Changing a nanobody against a CBS domain protein

The surface this nanobody covers on its target, a CBS domain-containing protein from Actinomycetota, is mostly helical, with nonpolar side chains lying among arginines and acidic residues. Every structure and binding outcome here comes from prediction, and nothing has been measured.

Target sequence: MPLVSDVMTRSLLTISAEAKLGEAAQRMEERGVGAVVVLEGERVAAILTERDVLKAVAAGQDGSALITDWMTRHPDTIEPTDTTDHAAALMIHGGFRHLPVVEEGRVVGILSIRDLMRVALEDRAPRGV

Starting nanobody: QVQLQESGGGLVQPGGSLRLSCAASGFTVRTSNMSWVRQAPGEGREWVSSILGDDGDTYYADSVKGRFTIARDNVKNTLYLLMDSLKSDDTAVYYCARLEFPGLKVSWGQGTQVTVSS

Folding the sequences together gives this model.
């Protein structure tokens, strides 16, 4: 069973808490990622996802909106030595699709539900070999 | 008890379309995490698309995004993959799969061949 560290993205996208929604969306699009992490020092303070951007737009906001009004503060996190099974369980039961990966209070990566689907399905042989 | 049966594969020219079906029995598609996975000759398996049972969110590999659509028919208990703008690189055996969390248990179908050739 792969560990979180085997699957996570180490080059994660971060953004200032003072950023606007338009900047966050642009950076997500440019990097091809669905989430940005807000840091306080090296610690995870919040996460903003594509889903959060969609919620803001549905509520009538535009790119000038502040991310602090739409980001999730104190998100659930996981450790690099945890299993991908545990990460999947957290995402499914918690209803979220991204997990910051934290080691010793410092963010070291991010894990997405797409990463977990890929690991679960690409590393297994077809049944009935 | 759990059974997955794919159908709808065949020979198609580049730029063409196909709809794959996966008839399921022994469980309910609507509440299951369902996926399509493909395997080209001499290659490993490649995840194609998934639909989650809890909220119906869909996910696609970058190689097929914008061209393929995953869907389900809860009345017929059937999963679909609508494939448009097919390319030779899409040639593979396509498998339907049920993924259960936690434990990452996978139930596989027998596969259906898709061949994209001029």
């Amino acid at each position: 069973m792969p560990l979180v560290s085997d699957v996570m993205t180490r080059s994660l996208l971060t953004i200032s808490a003072e950023a606007k929604l338009g900047e966050a969306a642009q950076r997500m699009e440019e990097r091809g990622v669905g989430a940005v992490v807000v840091l306080e020092g090296e610690r995870v303070a919040a996460i903003l996802t594509e889903r959060d951007v969609l919620k803001a737009v549905a509520a009538g906001q535009d790119g000038s909106a502040l991310i602090t009004d739409w980001m999730t503060r104190h998100p659930d996190t996981i450790e690099p030595t945890d299993t991908t099974d545990h990460a999947a369980a957290l995402m499914i039961h918690g209803g979220f699709r991204h997990l910051p990966v934290v080691e010793e209070g410092r963010v070291v990566g991010i894990l997405s539900i797409r990463d977990l689907m890929r690991v679960a399905l690409e590393d297994r042989a077809p049944r009935g070999v | 008890q759990v059974q997955l049966q794919e159908s709808g594969g065949g020979l198609v020219q580049p730029g063409g379309s196909l709809r794959l079906s996966c008839a399921a029995s022994g469980f309910t598609v609507r509440t299951s995490n369902m996926s399509w996975v493909r395997q080209a000759p001499g290659e490993g398996r490649e995840w194609v698309s998934s639909i989650l049972g809890d909220d119906g969110d869909t996910y696609y590999a970058d190689s097929v995004k914008g061209r393929f659509t995953i869907a389900r028919d809860n009345v017929k208990n059937t999963l679909y993959l609508l494939m448009d703008s097919l390319k030779s690189d899409d040639t593979a055996v396509y498998y339907c799969a049920r993924l259960e969390f936690p434990g990452l248990k996978v139930s596989w179908g027998q596969g259906t061949q898709v061949t994209v050739s001029s």

At the start, the nanobody's CDR2 loop meets target Arg97, Ile113, Arg114 and Met117, while CDR3 reaches target Ala88, Ile92, Ala120 and Leu121. Framework Trp47 lies along the target helix between Arg114 and Glu122. Each mutant is made from the working design, the best nanobody so far, and compared with it.

The first mutant combines S35V in CDR1 with V106W in CDR3, and is predicted to bind far more weakly. Before the changes, Val106 rests against target Leu121 and Ser35 just grazes it. The mutant has no reliable pose, but enlarging both side chains beside the same leucine may overcrowd it.

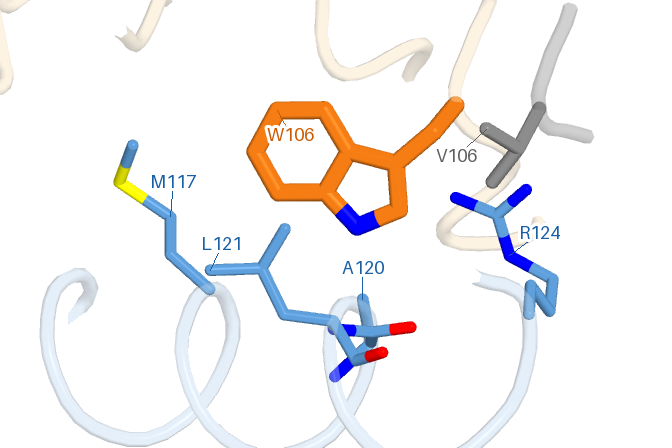
V106W near target Met117, Ala120, Leu121 and Arg124, with the old side chain gray, the new one orange and target residues blue. These views use one predicted model apiece and draw its polar contacts as dashes; the discussion ignores those that don't recur across predictions.

With L52R and D57S, both in CDR2, computed binding goes down sharply. Leu52 lies against target Arg97 and Met117, and Asp57 is just within reach of that arginine. The new contacts are uncertain, but adding a positive charge and removing a negative one beside an arginine plausibly causes repulsion.

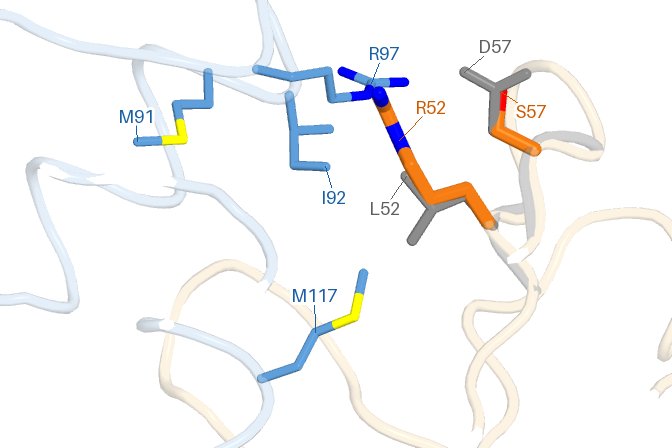
L52R and D57S laid onto the earlier pose, with target Met91, Ile92, Arg97 and Met117.

The CDR3 pair L104F and K105D is computed to be favorable. Leu104 touches target Met1, Asp85 and Ala120, and the phenylalanine keeps these while adding Thr84 and Ala88. Position 105 has no lasting contact as either residue. Elsewhere, nanobody Leu99 gains target Leu121, though Trp47 loses some packing and Tyr59 loses its hydrogen bond to target Arg97. The larger ring may fill its site better, but its effect cannot be separated from the charge reversal. Both changes enter the working design.

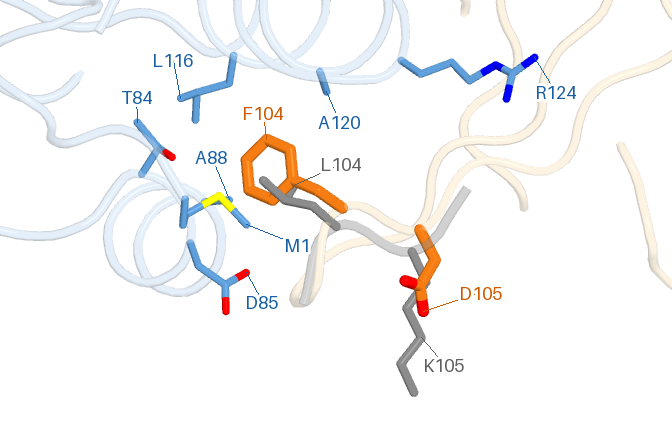
L104F and K105D, with target residues including Met1, Thr84, Asp85, Ala88 and Ala120.

When S35P is paired with Y59N in CDR2, the modelled interface deteriorates greatly. Pro35 sits closer to target Leu121 than serine does. Asn59 forms a hydrogen bond to target Arg97 but gives up the tyrosine's packing against target Ile113, Arg114 and Met117. That bond may be a poor exchange for a broad aromatic surface, and proline may also strain its own strand.

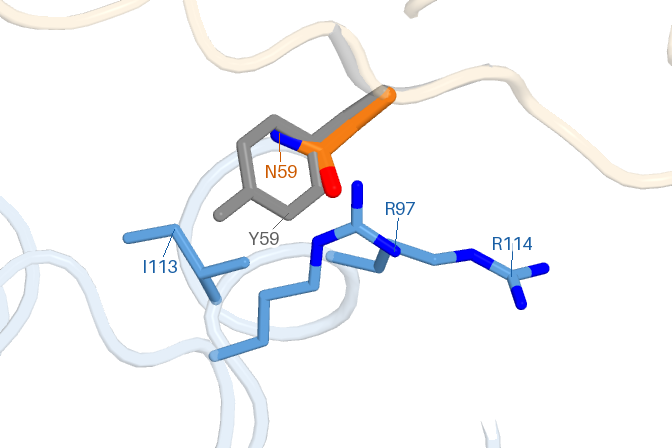
Y59N with target Arg97, Ile113 and Arg114, the old binder laid onto the new pose.

For T58I in CDR2 and G103S in CDR3, the predicted effect is positive. Neither new side chain holds a steady contact, and the backbone hydrogen bond from Gly103 to target Asp85 disappears. Their neighbors gain instead: Asp57 forms a salt bridge with target Arg97, Phe101 reaches target Leu116, and Pro102 meets target Ala88. The benefit may therefore be indirect, through loop shape. Both changes are carried forward.

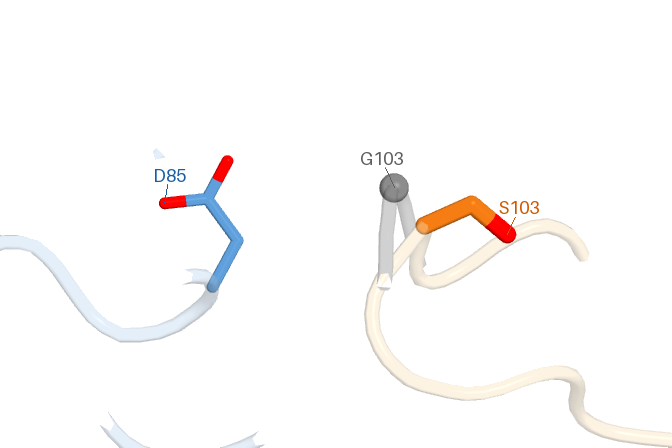
G103S beside target Asp85.

A mutant carrying S50D in CDR2 and F104I is predicted to bind much more weakly. Ser50 lies against target Met117, while Phe104 spans a patch including target Ala88, Leu116 and Ala120. No dependable pose emerges. Burying a carboxylate against methionine is probably costly, and isoleucine, which branches near the backbone, may fit the ring's site poorly.

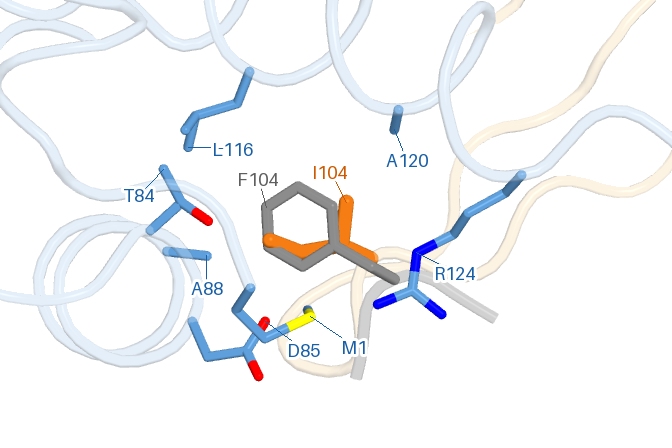
F104I among target residues including Thr84, Ala88, Leu116 and Ala120.

D54R in CDR2 with P102L in CDR3 is computed to be strongly unfavorable. In the working design, Asp54 forms a salt bridge with target Arg97, and Pro102 rests on target Ala88 and Ala89. The mutant cannot be placed with confidence. Arginine could turn attraction into repulsion, while losing proline's rigid ring could loosen CDR3.

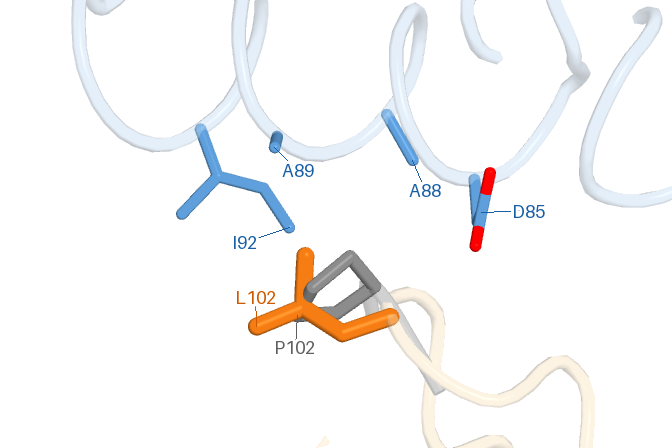
P102L beside target Asp85, Ala88, Ala89 and Ile92.

After S35W and L52I, computed binding drops steeply. Ser35 only brushes target Leu121, Leu52 leans on target Arg97, and where their replacements would sit is unresolved. Tryptophan may be too bulky for a serine's place, although the altered branching at position 52 could also contribute.

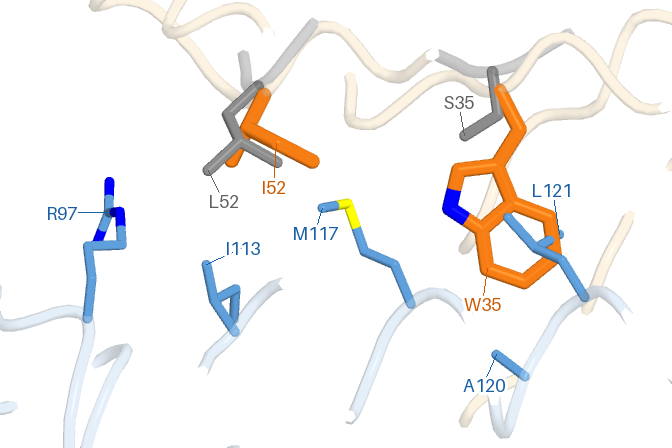
L52I and S35W laid onto the earlier pose, with target Arg97, Ile113, Met117, Ala120 and Leu121.

D57E and F101S together have a large negative predicted effect. Asp57 pairs with target Arg51 and Arg97, whereas glutamate keeps only Arg97. Phe101 covers target Ala88, Ile92, Ile113, Leu116 and Met117, and serine retains only Ile92. A small polar side chain probably leaves this hydrophobic patch poorly covered, and the lost salt bridge may add to the cost.

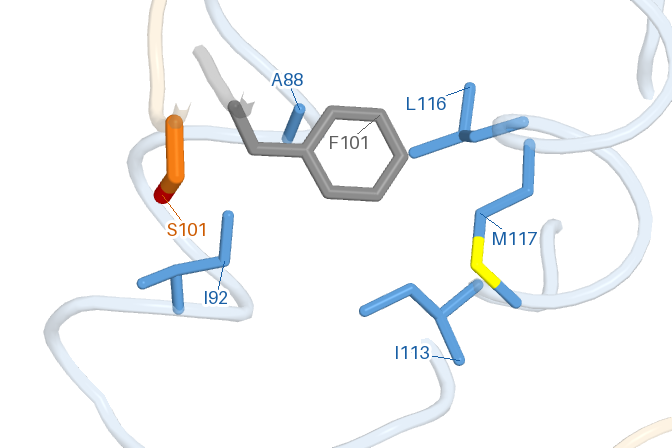
F101S with target Ala88, Ile92, Ile113, Leu116 and Met117.

With D54G and P102I, the modelled interface deteriorates markedly. Glycine removes the salt bridge to target Arg97, and Ile102 keeps target Ala89 but loses Ala88. Nanobody Phe101 and Phe104 also shed some packing, which suggests that the proline between them helps position both rings.

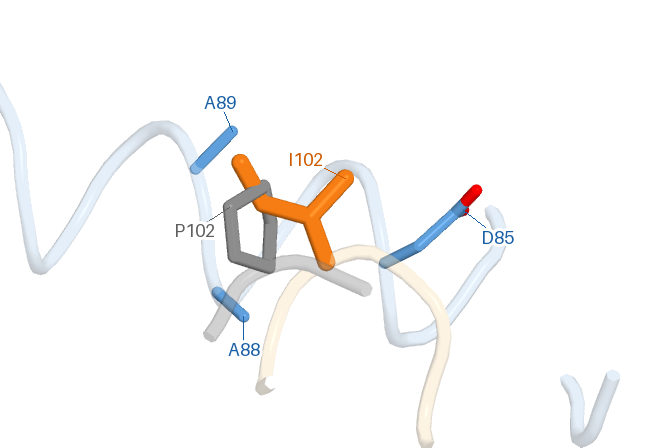
P102I next to target Asp85, Ala88 and Ala89.

The mutant with D55W in CDR2 and P102L is predicted to bind far more weakly. Asp55 forms salt bridges with target Arg51 and Arg97, while tryptophan finds no stable partner. Leu102 trades target Ala88 for Ile92 and stays on Ala89. Nanobody Asp54 and Asp57 lose salt bridges too, so disruption of the acidic cluster is a likely cause, though the proline's removal may share the blame.

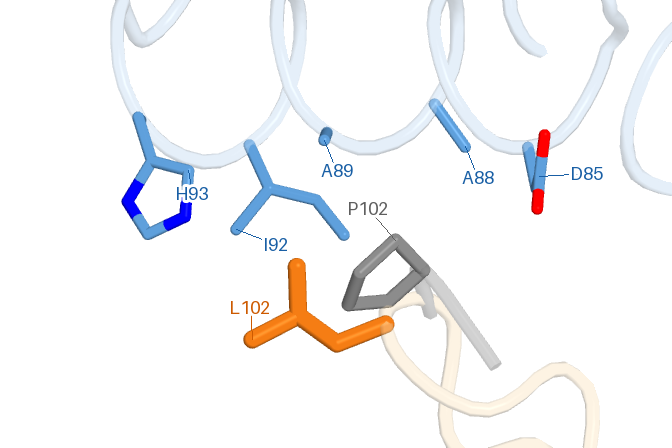
P102L with target Asp85, Ala88, Ala89, Ile92 and His93.

Combining S35T with Y59L is computed to be highly unfavorable. Ser35 is at the edge of contact with target Leu121, and Tyr59 covers target Ile113 and Met117. The mutant's pose is too uncertain to interpret. Leucine may be unable to replace a flat ring, or even threonine's extra methyl group may be unwelcome at position 35.

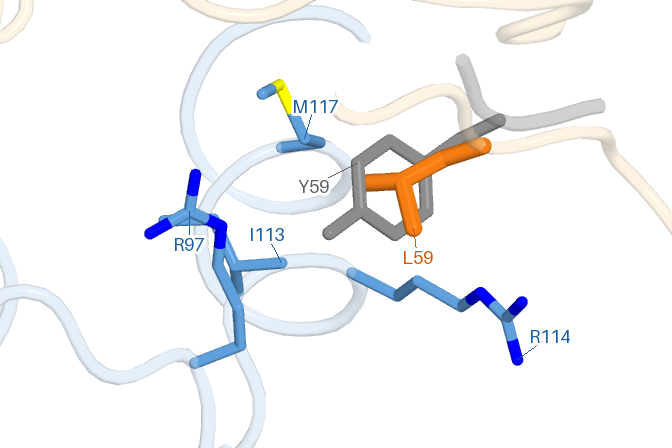
Y59L near target Arg97, Ile113, Arg114 and Met117.

S103A and D105P send computed binding down a long way. Neither original residue holds the target steadily; Ala103 merely grazes target Asp85, and Pro105 finds no lasting partner. Local contacts do not explain the result. Over in CDR2, however, Leu52, Asp54 and Asp55 lose their interactions with target Arg97, so a reshaped CDR3 may shift how the whole nanobody sits.

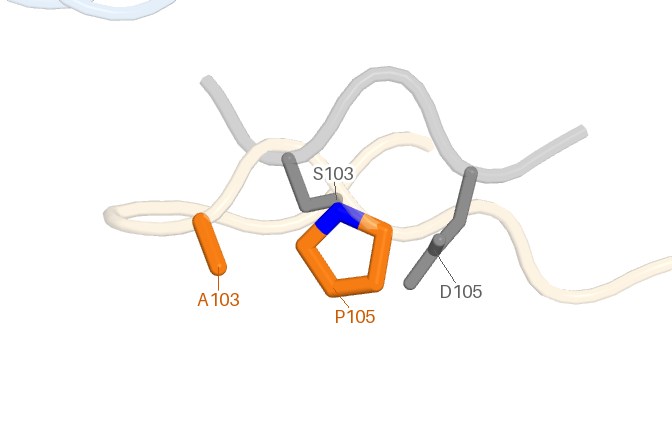
S103A and D105P, with no target residue near enough to draw.

With N33A in CDR1 and V106T, the nanobody is predicted to bind more tightly. Position 33 has no steady contact before or after. Val106 touches target Leu121, whereas Thr106 lies against target Arg124, a more polar neighbor that may suit it. Nanobody Ser35 now settles against that leucine, and framework Arg45 and Trp108 form hydrogen bonds to the target backbone at Glu122 and Arg124, respectively. These gains seem to outweigh some lost CDR3 packing. Both changes join the working design.

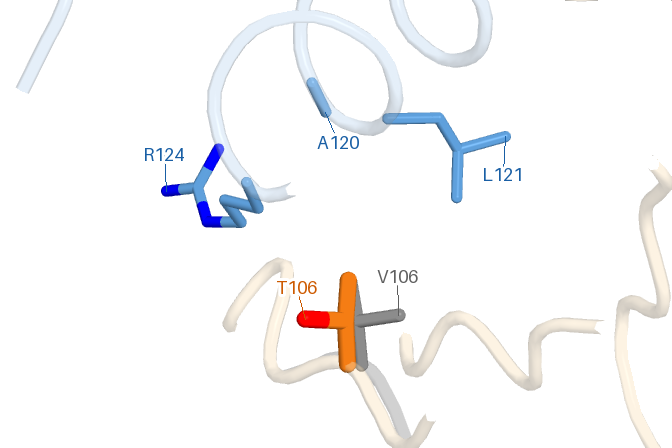
V106T beside target Ala120, Leu121 and Arg124.

F101M with S103Y leaves computed binding about level. Met101 keeps target Ile113 and Met117 but loses the ring's contacts with Ala88 and Ile92. Tyr103 rests on target Asp85, whereas serine only skims target Met1. Methionine may preserve enough hydrophobic cover, or the tyrosine may offset a loss. Neither change is kept.

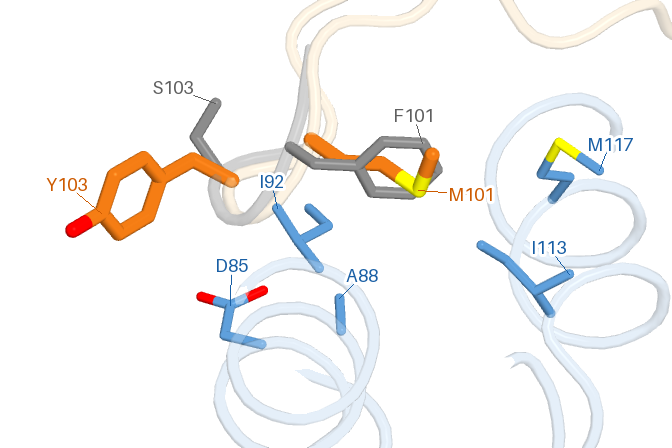
F101M and S103Y with target Asp85, Ala88, Ile92, Ile113 and Met117.

For S103A and F104L, the predicted effect is roughly neutral. Ala103, like serine, makes only glancing contact. Leu104 loses target Asp85 and Leu116 but keeps Thr84, Ala88, Ala120 and the backbone hydrogen bond to target Arg124. An aromatic ring thus seems dispensable here, and the tolerance of alanine points toward proline as the problem in the earlier S103A and D105P pair. The working design stays as it is.

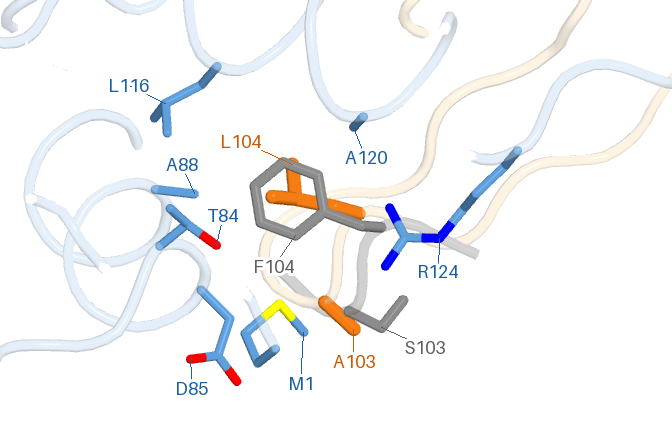
F104L and S103A among target residues including Thr84, Asp85, Ala88, Ala120 and Arg124.

The best design overall carries N33A, T58I, G103S, L104F, K105D and V106T. It is predicted to bind far more tightly than the starting nanobody, with moderate confidence in the modelled interface.

Final nanobody: QVQLQESGGGLVQPGGSLRLSCAASGFTVRTSAMSWVRQAPGEGREWVSSILGDDGDIYYADSVKGRFTIARDNVKNTLYLLMDSLKSDDTAVYYCARLEFPSFDTSWGQGTQVTVSS

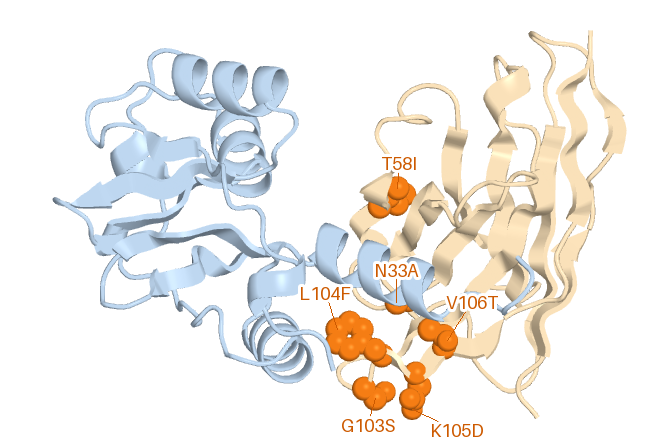
The whole final complex, with the target pale blue, the nanobody pale orange and side chains that differ from the start as orange spheres.

Against this target, the predictions favor an acidic CDR2 and a CDR3 with sizable hydrophobic side chains. Nanobody Asp55 and Asp57 pair with target Arg51 and Arg97, while Leu52, aromatic Tyr59 and small Ser50 gather around target Met117. Nanobody Asp54 also seems worth keeping, although its salt bridge is absent from the final model. In CDR3, phenylalanines at 101 and 104 cover the patch around target Ala88, with Pro102 between them. Methionine at 101 and leucine at 104 appear tolerable in the pairs tested.

The framework carries part of the modelled interface too: Trp47 lies along the target helix, Asp62 pairs with target Arg114, and Arg45 and Trp108 hold the target backbone. Nanobody position 103 appears permissive, and threonine fits at 106.

Because the changes all come in pairs, advice on any single position is an inference. With that limit, the predictions favor keeping serine at 35 and avoiding charge at 50, arginine at 52 or 54, loss of the ring at 59, a small polar residue at 101, replacement of Pro102, proline at 105 and great bulk at 106.